# Antibody Fv Design Against a Bacterial Histidine Kinase

The site on this bacterial histidine kinase mixes acidic and basic side chains with exposed loop backbone. A binder must displace water from these groups, replace their hydrogen bonds and accommodate opposite charges lying close together.

Target sequence: MALSETVRLSELLRKMLSFSRPDEEERHPTDINTILDEILLLHEKQLREHSIRVSSSFAEGLEKVYASKNHLRQVFLNIISNARDAMPEGGTLTVKTNGGKDNVQIQISDTGIGIREENLDKIFDAFFTTKNGRKDAGLGLSVCYGFVKDHGGDIKVESKVGSGTTFTIILPVFIPSI

Starting Fv: VH: QVQLQQSDAELVKPGASVKISCKASGYDFDDGLMHWVKQKPEQGLEWIGYIFLEDGDTKYNEKFKGKATLTADKSSSTAYMQLNSLTSEDSAVYFCKMAQGGYWGQGTTLTVSS VL: DIVMTQSQKFMSTSLGNRVSVTCKASQNIDYRLAWFQQKPGQSPKTLIYSASTRLSGVPDRFTGSGSGTDFTLTINNVQSEDLAEYFCQQTYSGTRTFGGGTKLEIK

Predicted complex (target, then binder):
């Protein structure tokens, strides 16, 4: 059955959600680098077992974003899971953060099989998947799109079949009153 | 677009060593993960191991530890597999395969004959 | 090591027919299975990753299905150029292993 890996990912997401504190659903000034560090640390062994090497480059002094920590964690986990699935024979997962003018940018890249051009406009649609038998394994990219938009941000994809995929998440910086 | 060109067929004597090359083009060599596969007539395919092309990090099938050594040369965009202490059991076609995109080399036939 | 079994070593069919090549894993490998085509005298060609995902340039008549331990490569509307040997490979973890292959002949 193809359910074992799908069930494993779903169970991990449920555990993170079930252990989320109510204050993590609320928005706070949030350090993106800390969330990404936690996710990568927790999944390091699983990624290595799939022959996936992780390369990270986090900007120092990155501005905080006003966000639900729980929702951002779900977005990042979904994209990282998609990257892992796109590298069935192994490869490199690259995670970068950068500060821009009035925003924070997060790039999550893989060296996987890529996304066909005709599908690029559809990947954020509800219930769209190319993963037969795994349609409800985790959060779809449509939910990720919704979370990012609800935070006043944007999510973009660049992909080439045979070369890999990059998701770029852009979130506005937190601007404290006074 | 990606092409993997392997070195020519080899005929060698038992006990010798051989080094098979796989030159990559049309791809960023440093981002690659190269697999090596052995195919004997009538015996199917065996996975030998892989190498990350950026820094030479490797993983081997235990069956091939001590038999095969994988290396890479960034300056020539070439991966190598050396086979040591050759016996007739090493006679096979050897393929390189890039993890990204599923591209295969054309194969290198190794014949070990006394 | 995970043993991959292709129980039929040979299959024969006619042009235009539908044929199914099966592959069984000795343990649950989820969806982590690839299919390869090898025409006589040629290197293998990757057809399918992750049990069902076709690579670019692979005809739609090739479909992969299954999960867990039982997997199938289906070739619809068989063409003369489909004369080949077909291998499965688990990509689940550890030592990669291949099925023994299934040779497809076209009458």
């Amino acid at each position: 059955m193809a359910l074992s890996e799908t069930v494993r990912l779903s169970e991990l997401l449920r555990k993170m959600l079930s252990f989320s504190r109510p204050d993590e659903e609320e928005r706070h000034p949030t350090d993106i680098n800390t969330i990404l560090d936690e996710i990568l640390l927790l999944h390091e062994k699983q990624l290595r077992e799939h022959s996936i090497r992780v390369s990270s480059s986090f900007a120092e002094g990155l501005e905080k974003v006003y966000a639900s920590k729980n929702h951002l964690r779900q977005v990042f986990l979904n994209i990282i899971s998609n990257a892992r699935d796109a590298m069935p024979e192994g490869g490199t997962l690259t995670v970068k953060t950068n500060g821009g003018k009035d925003n924070v940018q997060i790039q999550i890249s893989d060296t996987g099989i890529g996304i066909r051009e005709e599908n690029l406009d559809k990947i954020f649609d509800a219930f769209f998947t190319t993963k037969n038998g795994r349609k409800d394994a985790g959060l779809g990219l449509s939910v990720c799109y919704g979370f990012v938009k609800d935070h006043g941000g944007d999510i973009k994809v660049e992909s080439k079949v045979g070369s890999g995929t990059t998701f770029t998440i852009i979130l506005p910086v937190f601007i404290p009153s006074i | 677009q990606v092409q993997l060109q392997q070195s020519d067929a080899e005929l060698v004597k038992p006990g010798a060593s051989v080094k098979i090359s796989c030159k990559a083009s049309g791809y960023d060599f440093d981002d690659g993960l190269m697999h090596w596969v052995k195919q004997k007539p009538e015996q199917g395919l065996e996975w030998i191991g892989y190498i990350f092309l950026e820094d030479g990090d490797t993983k081997y099938n235990e069956k091939f530890k001590g038999k095969a050594t994988l290396t890479a040369d960034k300056s020539s965009s070439t991966a190598y597999m050396q086979l040591n202490s050759l016996t007739s059991e090493d006679s096979a076609v050897y393929f390189c395969k890039m993890a990204q995109g599923g591209y295969w080399g054309q194969g290198t036939t190794l014949t070990v004959s006394s | 090591d995970i043993v991959m079994t292709q129980s039929q070593k040979f299959m024969s069919t006619s042009l235009g027919n539908r044929v199914s090549v099966t592959c069984k894993a000795s343990q649950n490998i989820d969806y982590r299975l690839a299919w390869f085509q090898q025409k006589p005298g040629q290197s293998p060609k990757t057809l399918i990753y992750s049990a069902s995902t076709r690579l670019s340039g692979v005809p739609d008549r090739f479909t992969g299905s299954g999960s867990g331990t039982d997997f199938t490569l289906t070739i619809n509307n068989v063409q003369s150029e489909d004369l080949a040997e077909y291998f499965c490979q688990q990509t689940y973890s550890g030592t990669r292993t291949f099925g023994g292959g299934t040779k497809l002949e076209i009458k």

All structures and binding effects described here are computed predictions, not experimental observations. Numbering is sequential along each chain and follows no antibody scheme. Each mutant is made from, and compared with, the best design so far, called the incumbent.

## The Arg53 strand and neighboring surfaces

The first mutant combines heavy-chain D55W with light-chain R32T. Heavy-chain Asp55 forms a salt bridge with target Arg53, while light-chain Arg32 pairs with target Asp85, rests against His50 and lies near Arg84. With these mutations, predicted binding is sharply down. No reliable pose emerges, possibly because both salt bridges are removed.

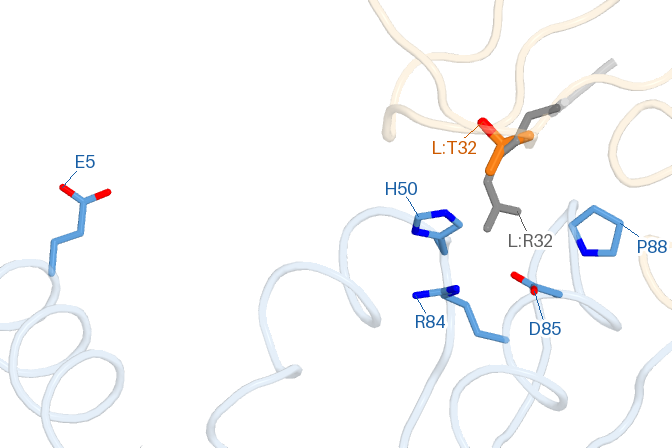
Light-chain R32T near target His50, Arg84 and Asp85, with the old side chain gray, the new one orange and target residues blue. Each close-up shows one of several predicted models, with close polar atoms joined by dashes; the text follows the consensus of the predictions, so the two can differ.

Heavy-chain L33R+Y50F+E54D alters residues that contact target Gly90, Ser51 and Arg53, respectively. Of the two designs, the incumbent is by far the better predicted binder. The mutant cannot be placed with confidence. A long, charged arginine may fit poorly where leucine covers a glycine, but its effect is not isolated.

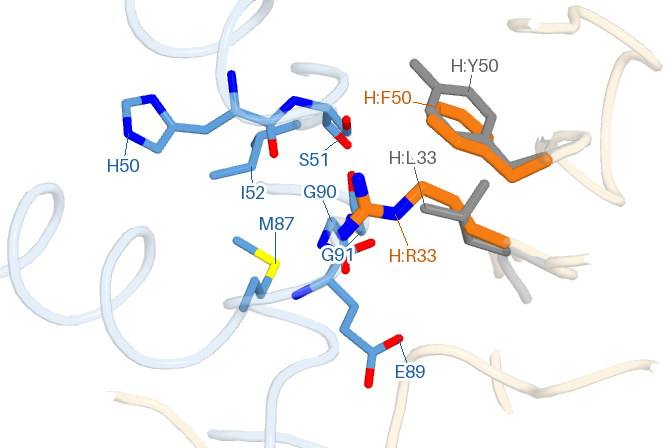
Heavy-chain L33R+Y50F laid onto the earlier pose, near target Ser51, Glu89 and Gly90.

Heavy-chain L33N+F52L replaces side chains lying against target Gly90, Gly91 and Arg53, and light-chain S52G removes one that grazes target Asn132. As modeled, the combination greatly impairs binding. Its pose is uncertain, though loss of close nonpolar cover over the target glycines is a plausible cause.

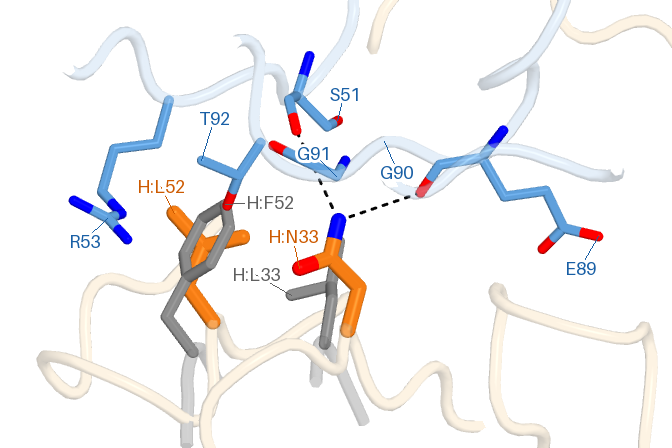
Heavy-chain L33N+F52L near target Arg53, Gly90 and Gly91.

Heavy-chain L33R+F52G+D55G changes the same leucine and phenylalanine, along with an aspartate paired with target Arg53. Predicted binding falls steeply. No dependable pose results, and glycine can supply neither the aromatic surface nor the negative charge that probably holds that arginine.

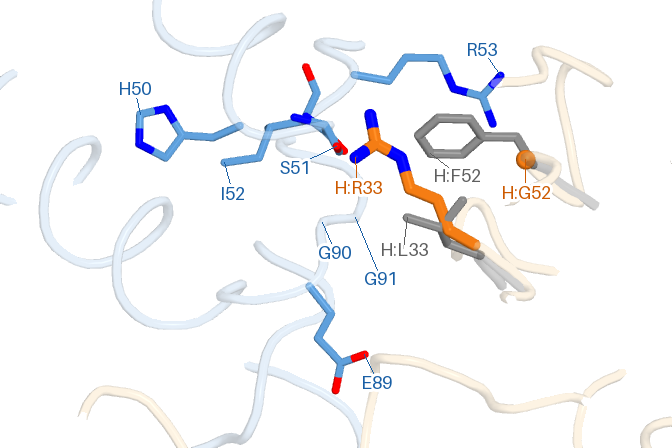
Heavy-chain L33R+F52G laid onto the earlier pose, near target Arg53, Gly90 and Gly91.

## The Pro88 and Thr111 loops

The next mutant joins heavy-chain F52L+Q100R to light-chain Y49M. Heavy-chain Phe52 covers target Arg53 and Gly91, and heavy-chain Gln100 hydrogen-bonds to target Thr111. Light-chain Tyr49, a framework residue, lies against target Pro88 and Ile113 and bonds to Glu89. Modeled binding is far below the incumbent's. Without a trustworthy pose, the loss of aromatic packing is only a candidate explanation.

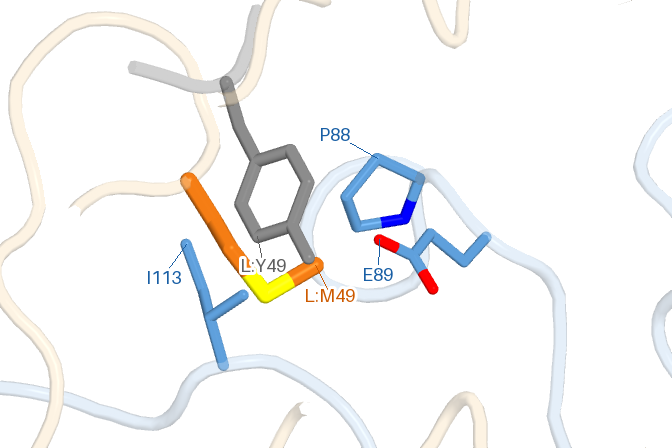
Light-chain Y49M near target Pro88, Glu89 and Ile113.

Heavy-chain Y50T+Q100L changes the partners of target Ser51 and Thr111, while light-chain N28F affects a position without stable target contact. The incumbent is the better predicted binder of the pair. The pose shifts, leaving the threonine scarcely reaching Ser51 and the leucine against target Gly112. New light-chain bonds to the backbone of target Asn132 and His50 apparently fail to offset the losses, which include the Thr111 hydrogen bond.

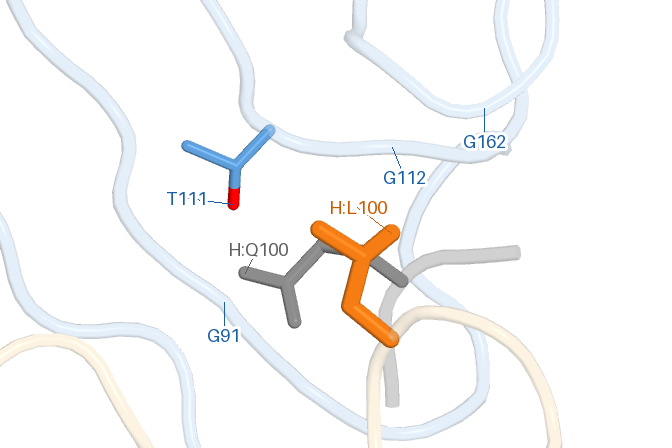
Heavy-chain Q100L near target Thr111 and Gly112.

## The helical face around His50 and Arg84

Heavy-chain F29N accompanies light-chain R32Y+G94L. Heavy-chain Phe29 has no persistent target contact, light-chain Gly94 brushes target Glu49, and light-chain Arg32 pairs with target Asp85 beside the like-charged Arg84. This combination appears in the model to enhance binding, and it becomes the incumbent.

In a shifted pose, light-chain Tyr32 keeps the contact with target His50 and hydrogen-bonds to Arg84, plausibly relieving charge repulsion. Light-chain Leu94 lies against target Glu49 and bonds to it through the backbone, while light-chain Arg96 gains bonds to the backbone of target Glu49 and His50. Heavy-chain Asn29 just reaches target Ser163. Together these gains seem to outweigh the lost salt bridge and the lost bonds from light-chain Tyr31 and Tyr49 to target Arg134 and Glu89.

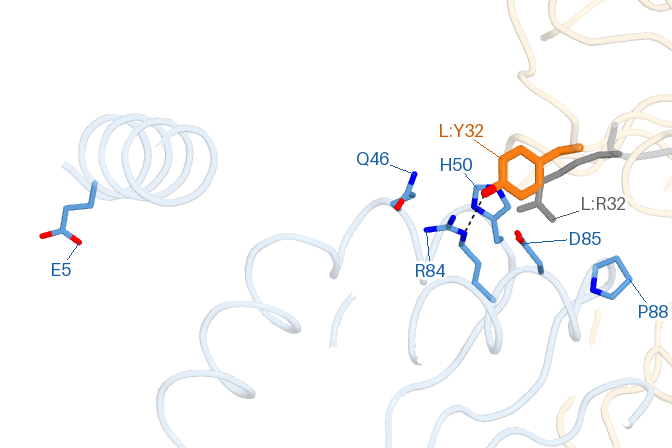
Light-chain R32Y near target His50, Arg84 and Asp85.

Light-chain T53N+Y92N+S93R replaces residues with only glancing contacts, the first with target Thr130 and the others around Glu49 and His50. Predicted binding rises, and these mutations are carried forward. Light-chain Asn92 hydrogen-bonds to target His50, light-chain Arg93 rests on target Glu49, and light-chain Asn53 remains peripheral. Heavy-chain Asp28 gains a bond to target Ser163, although light-chain Leu94 loses its backbone-to-backbone bond. A closer polar fit to the helix may explain the gain.

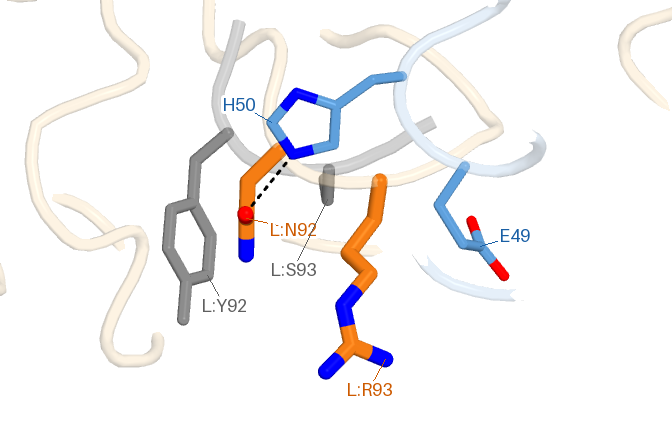
Light-chain Y92N+S93R near target Glu49 and His50.

Heavy-chain Y50M and light-chain Y32G+L94N change residues that contact, in turn, target Ser51, His50 with Arg84, and Glu49. With this set, computed binding is down by a wide margin. Methionine preserves the Ser51 contact, but glycine loses hold of the target and asparagine bonds to Ser51 instead of Glu49. Light-chain Tyr31 also releases target Asp85, suggesting a general loosening along the helices.

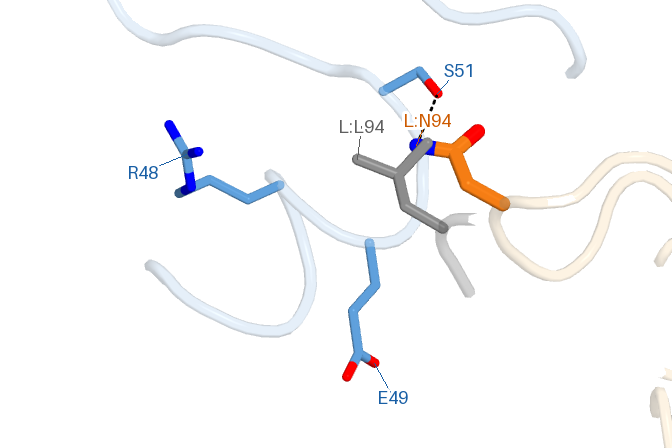
Light-chain L94N near target Arg48, Glu49 and Ser51.

Light-chain Y31F+Y32V+Y49I replaces the tyrosines that hydrogen-bond to target Asp85 and Arg84 and the one covering Pro88 and Ile113. Between mutant and incumbent, the prediction favors the incumbent. Phenylalanine now lies against target Arg134, valine against His50, and isoleucine against Pro88 and Ile113. Because much of the packing survives, the missing tyrosine hydrogen bonds are a likely cause, along with reduced contact at target Glu49.

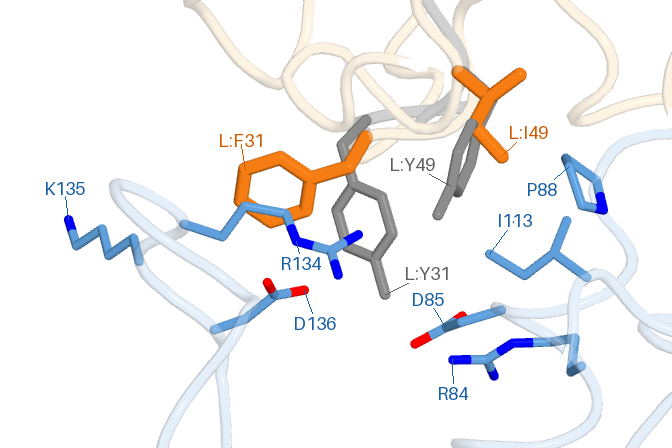
Light-chain Y31F+Y49I near target Asp85, Pro88, Ile113 and Arg134.

## Ser51 and the adjoining strand

Heavy-chain F52H+D57N is paired with light-chain L94P. The phenylalanine covers target Arg53 and Gly91, the aspartate grazes Arg53, and the leucine engages Glu49. The modeled effect is a severe impairment of binding. Histidine retains Arg53 but loses Gly91, and asparagine makes no lasting contact. Proline, which lacks a backbone NH, touches Glu49 without bonding to it. A new salt bridge from light-chain Arg93 to target Glu49 seems insufficient to compensate.

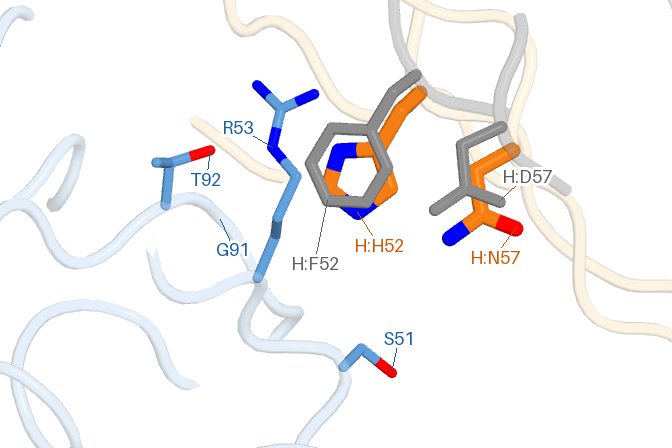
Heavy-chain F52H+D57N near target Arg53 and Gly91.

Heavy-chain Y50N replaces the ring resting on target Ser51, and light-chain L55Y alters a residue without stable target contact. Binding is predicted to go up, making this mutant the incumbent. Heavy-chain Asn50 hydrogen-bonds to Ser51, light-chain Tyr55 skims target Pro88 and Glu89, and light-chain Leu94 regains its backbone-to-backbone bond with target Glu49. The amide may suit the serine by supplying a bond not seen with tyrosine, threonine or methionine, though neither mutation is tested alone.

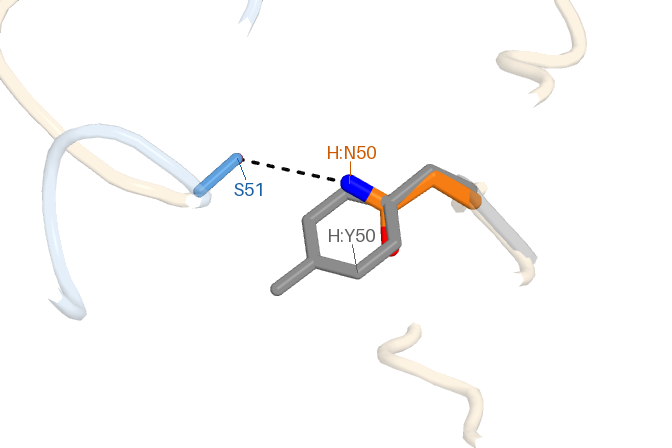
Heavy-chain Y50N beside target Ser51.

## Lys160 and the surroundings of Glu89

Heavy-chain D28T and light-chain R93S replace an aspartate paired with target Lys160 and an arginine lying on target Glu49. Predicted binding is about level, and the incumbent stays. Threonine disengages, serine only brushes Glu49, and light-chain Asn92 loses its bond to target His50. These contacts therefore seem dispensable here, which cautions against crediting them with the earlier gain.

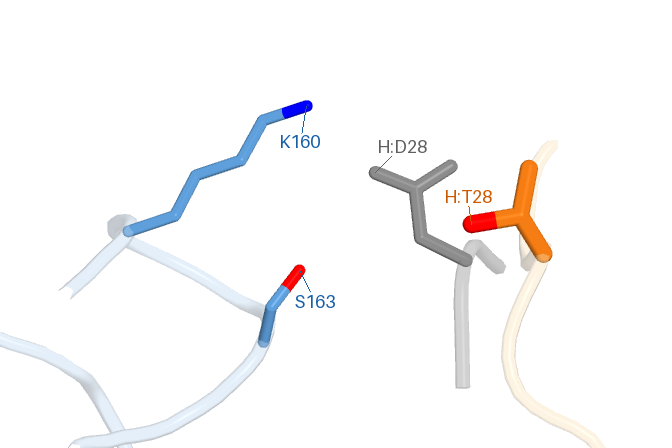
Heavy-chain D28T near target Lys160 and Ser163.

Heavy-chain D57E changes an aspartate now salt-bridged to target Arg53. It comes with light-chain A34I+T91G, at positions that lightly touch target Glu89 and, for the threonine, His50 and Pro88. Neither design is clearly the better predicted binder, so the incumbent is retained. Glutamate keeps the salt bridge and isoleucine settles against Glu89, while glycine makes only faint contacts and light-chain Arg93 loses its packing on target Glu49. The changes may be minor or may cancel.

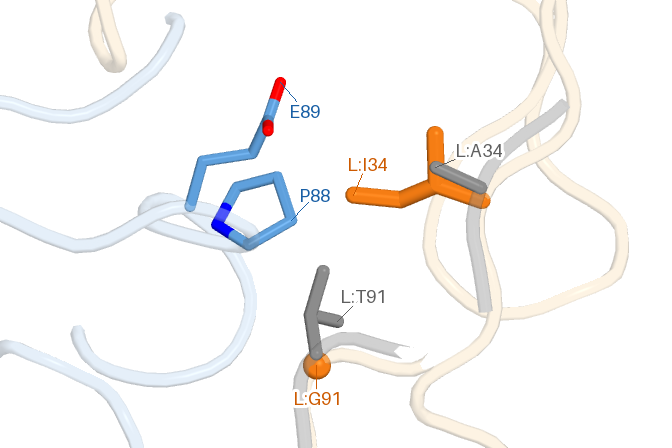
Light-chain A34I+T91G near target Pro88 and Glu89.

## The whole interface

The best design carries heavy-chain F29N+Y50N and light-chain R32Y+T53N+L55Y+Y92N+S93R+G94L. It is predicted to bind far better than the starting Fv, with a confidently modeled interface.

Final Fv: VH: QVQLQQSDAELVKPGASVKISCKASGYDNDDGLMHWVKQKPEQGLEWIGNIFLEDGDTKYNEKFKGKATLTADKSSSTAYMQLNSLTSEDSAVYFCKMAQGGYWGQGTTLTVSS VL: DIVMTQSQKFMSTSLGNRVSVTCKASQNIDYYLAWFQQKPGQSPKTLIYSASNRYSGVPDRFTGSGSGTDFTLTINNVQSEDLAEYFCQQTNRLTRTFGGGTKLEIK

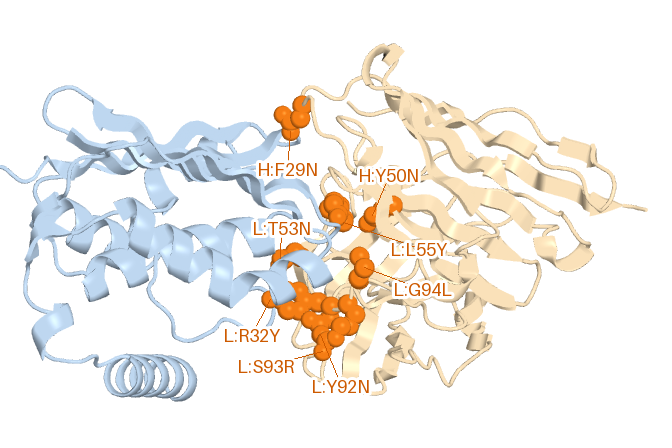
The final complex, with the target pale blue, the binder pale orange and side chains that differ from the start as orange spheres.

Because every mutant combines mutations, preferences at single positions are inferences. On the heavy chain, the predictions favor acidic residues at 31, 54, 55 and 57 around target Arg53, and nonpolar Leu33 and Phe52 over target Gly90 and Gly91. They also favor the heavy-chain amides Asn50 and Gln100 opposite target Ser51 and Thr111. Heavy-chain His35 and Lys97 hold target Glu89 but are never varied.

On the light chain, the predictions favor tyrosines at 31 and 32 for bonding to target Asp85 and Arg84, and Tyr49 over target Pro88 and Ile113. Light-chain Leu94 and Arg96 secure the backbone around target Glu49 and His50. Heavy-chain 28 and light-chain 93 appear more tolerant. The predictions disfavor combinations that strip negative charge from around target Arg53, put polar or smaller residues over the target glycines, remove the hydrogen-bonding tyrosines, or disturb backbone bonding at light-chain 94.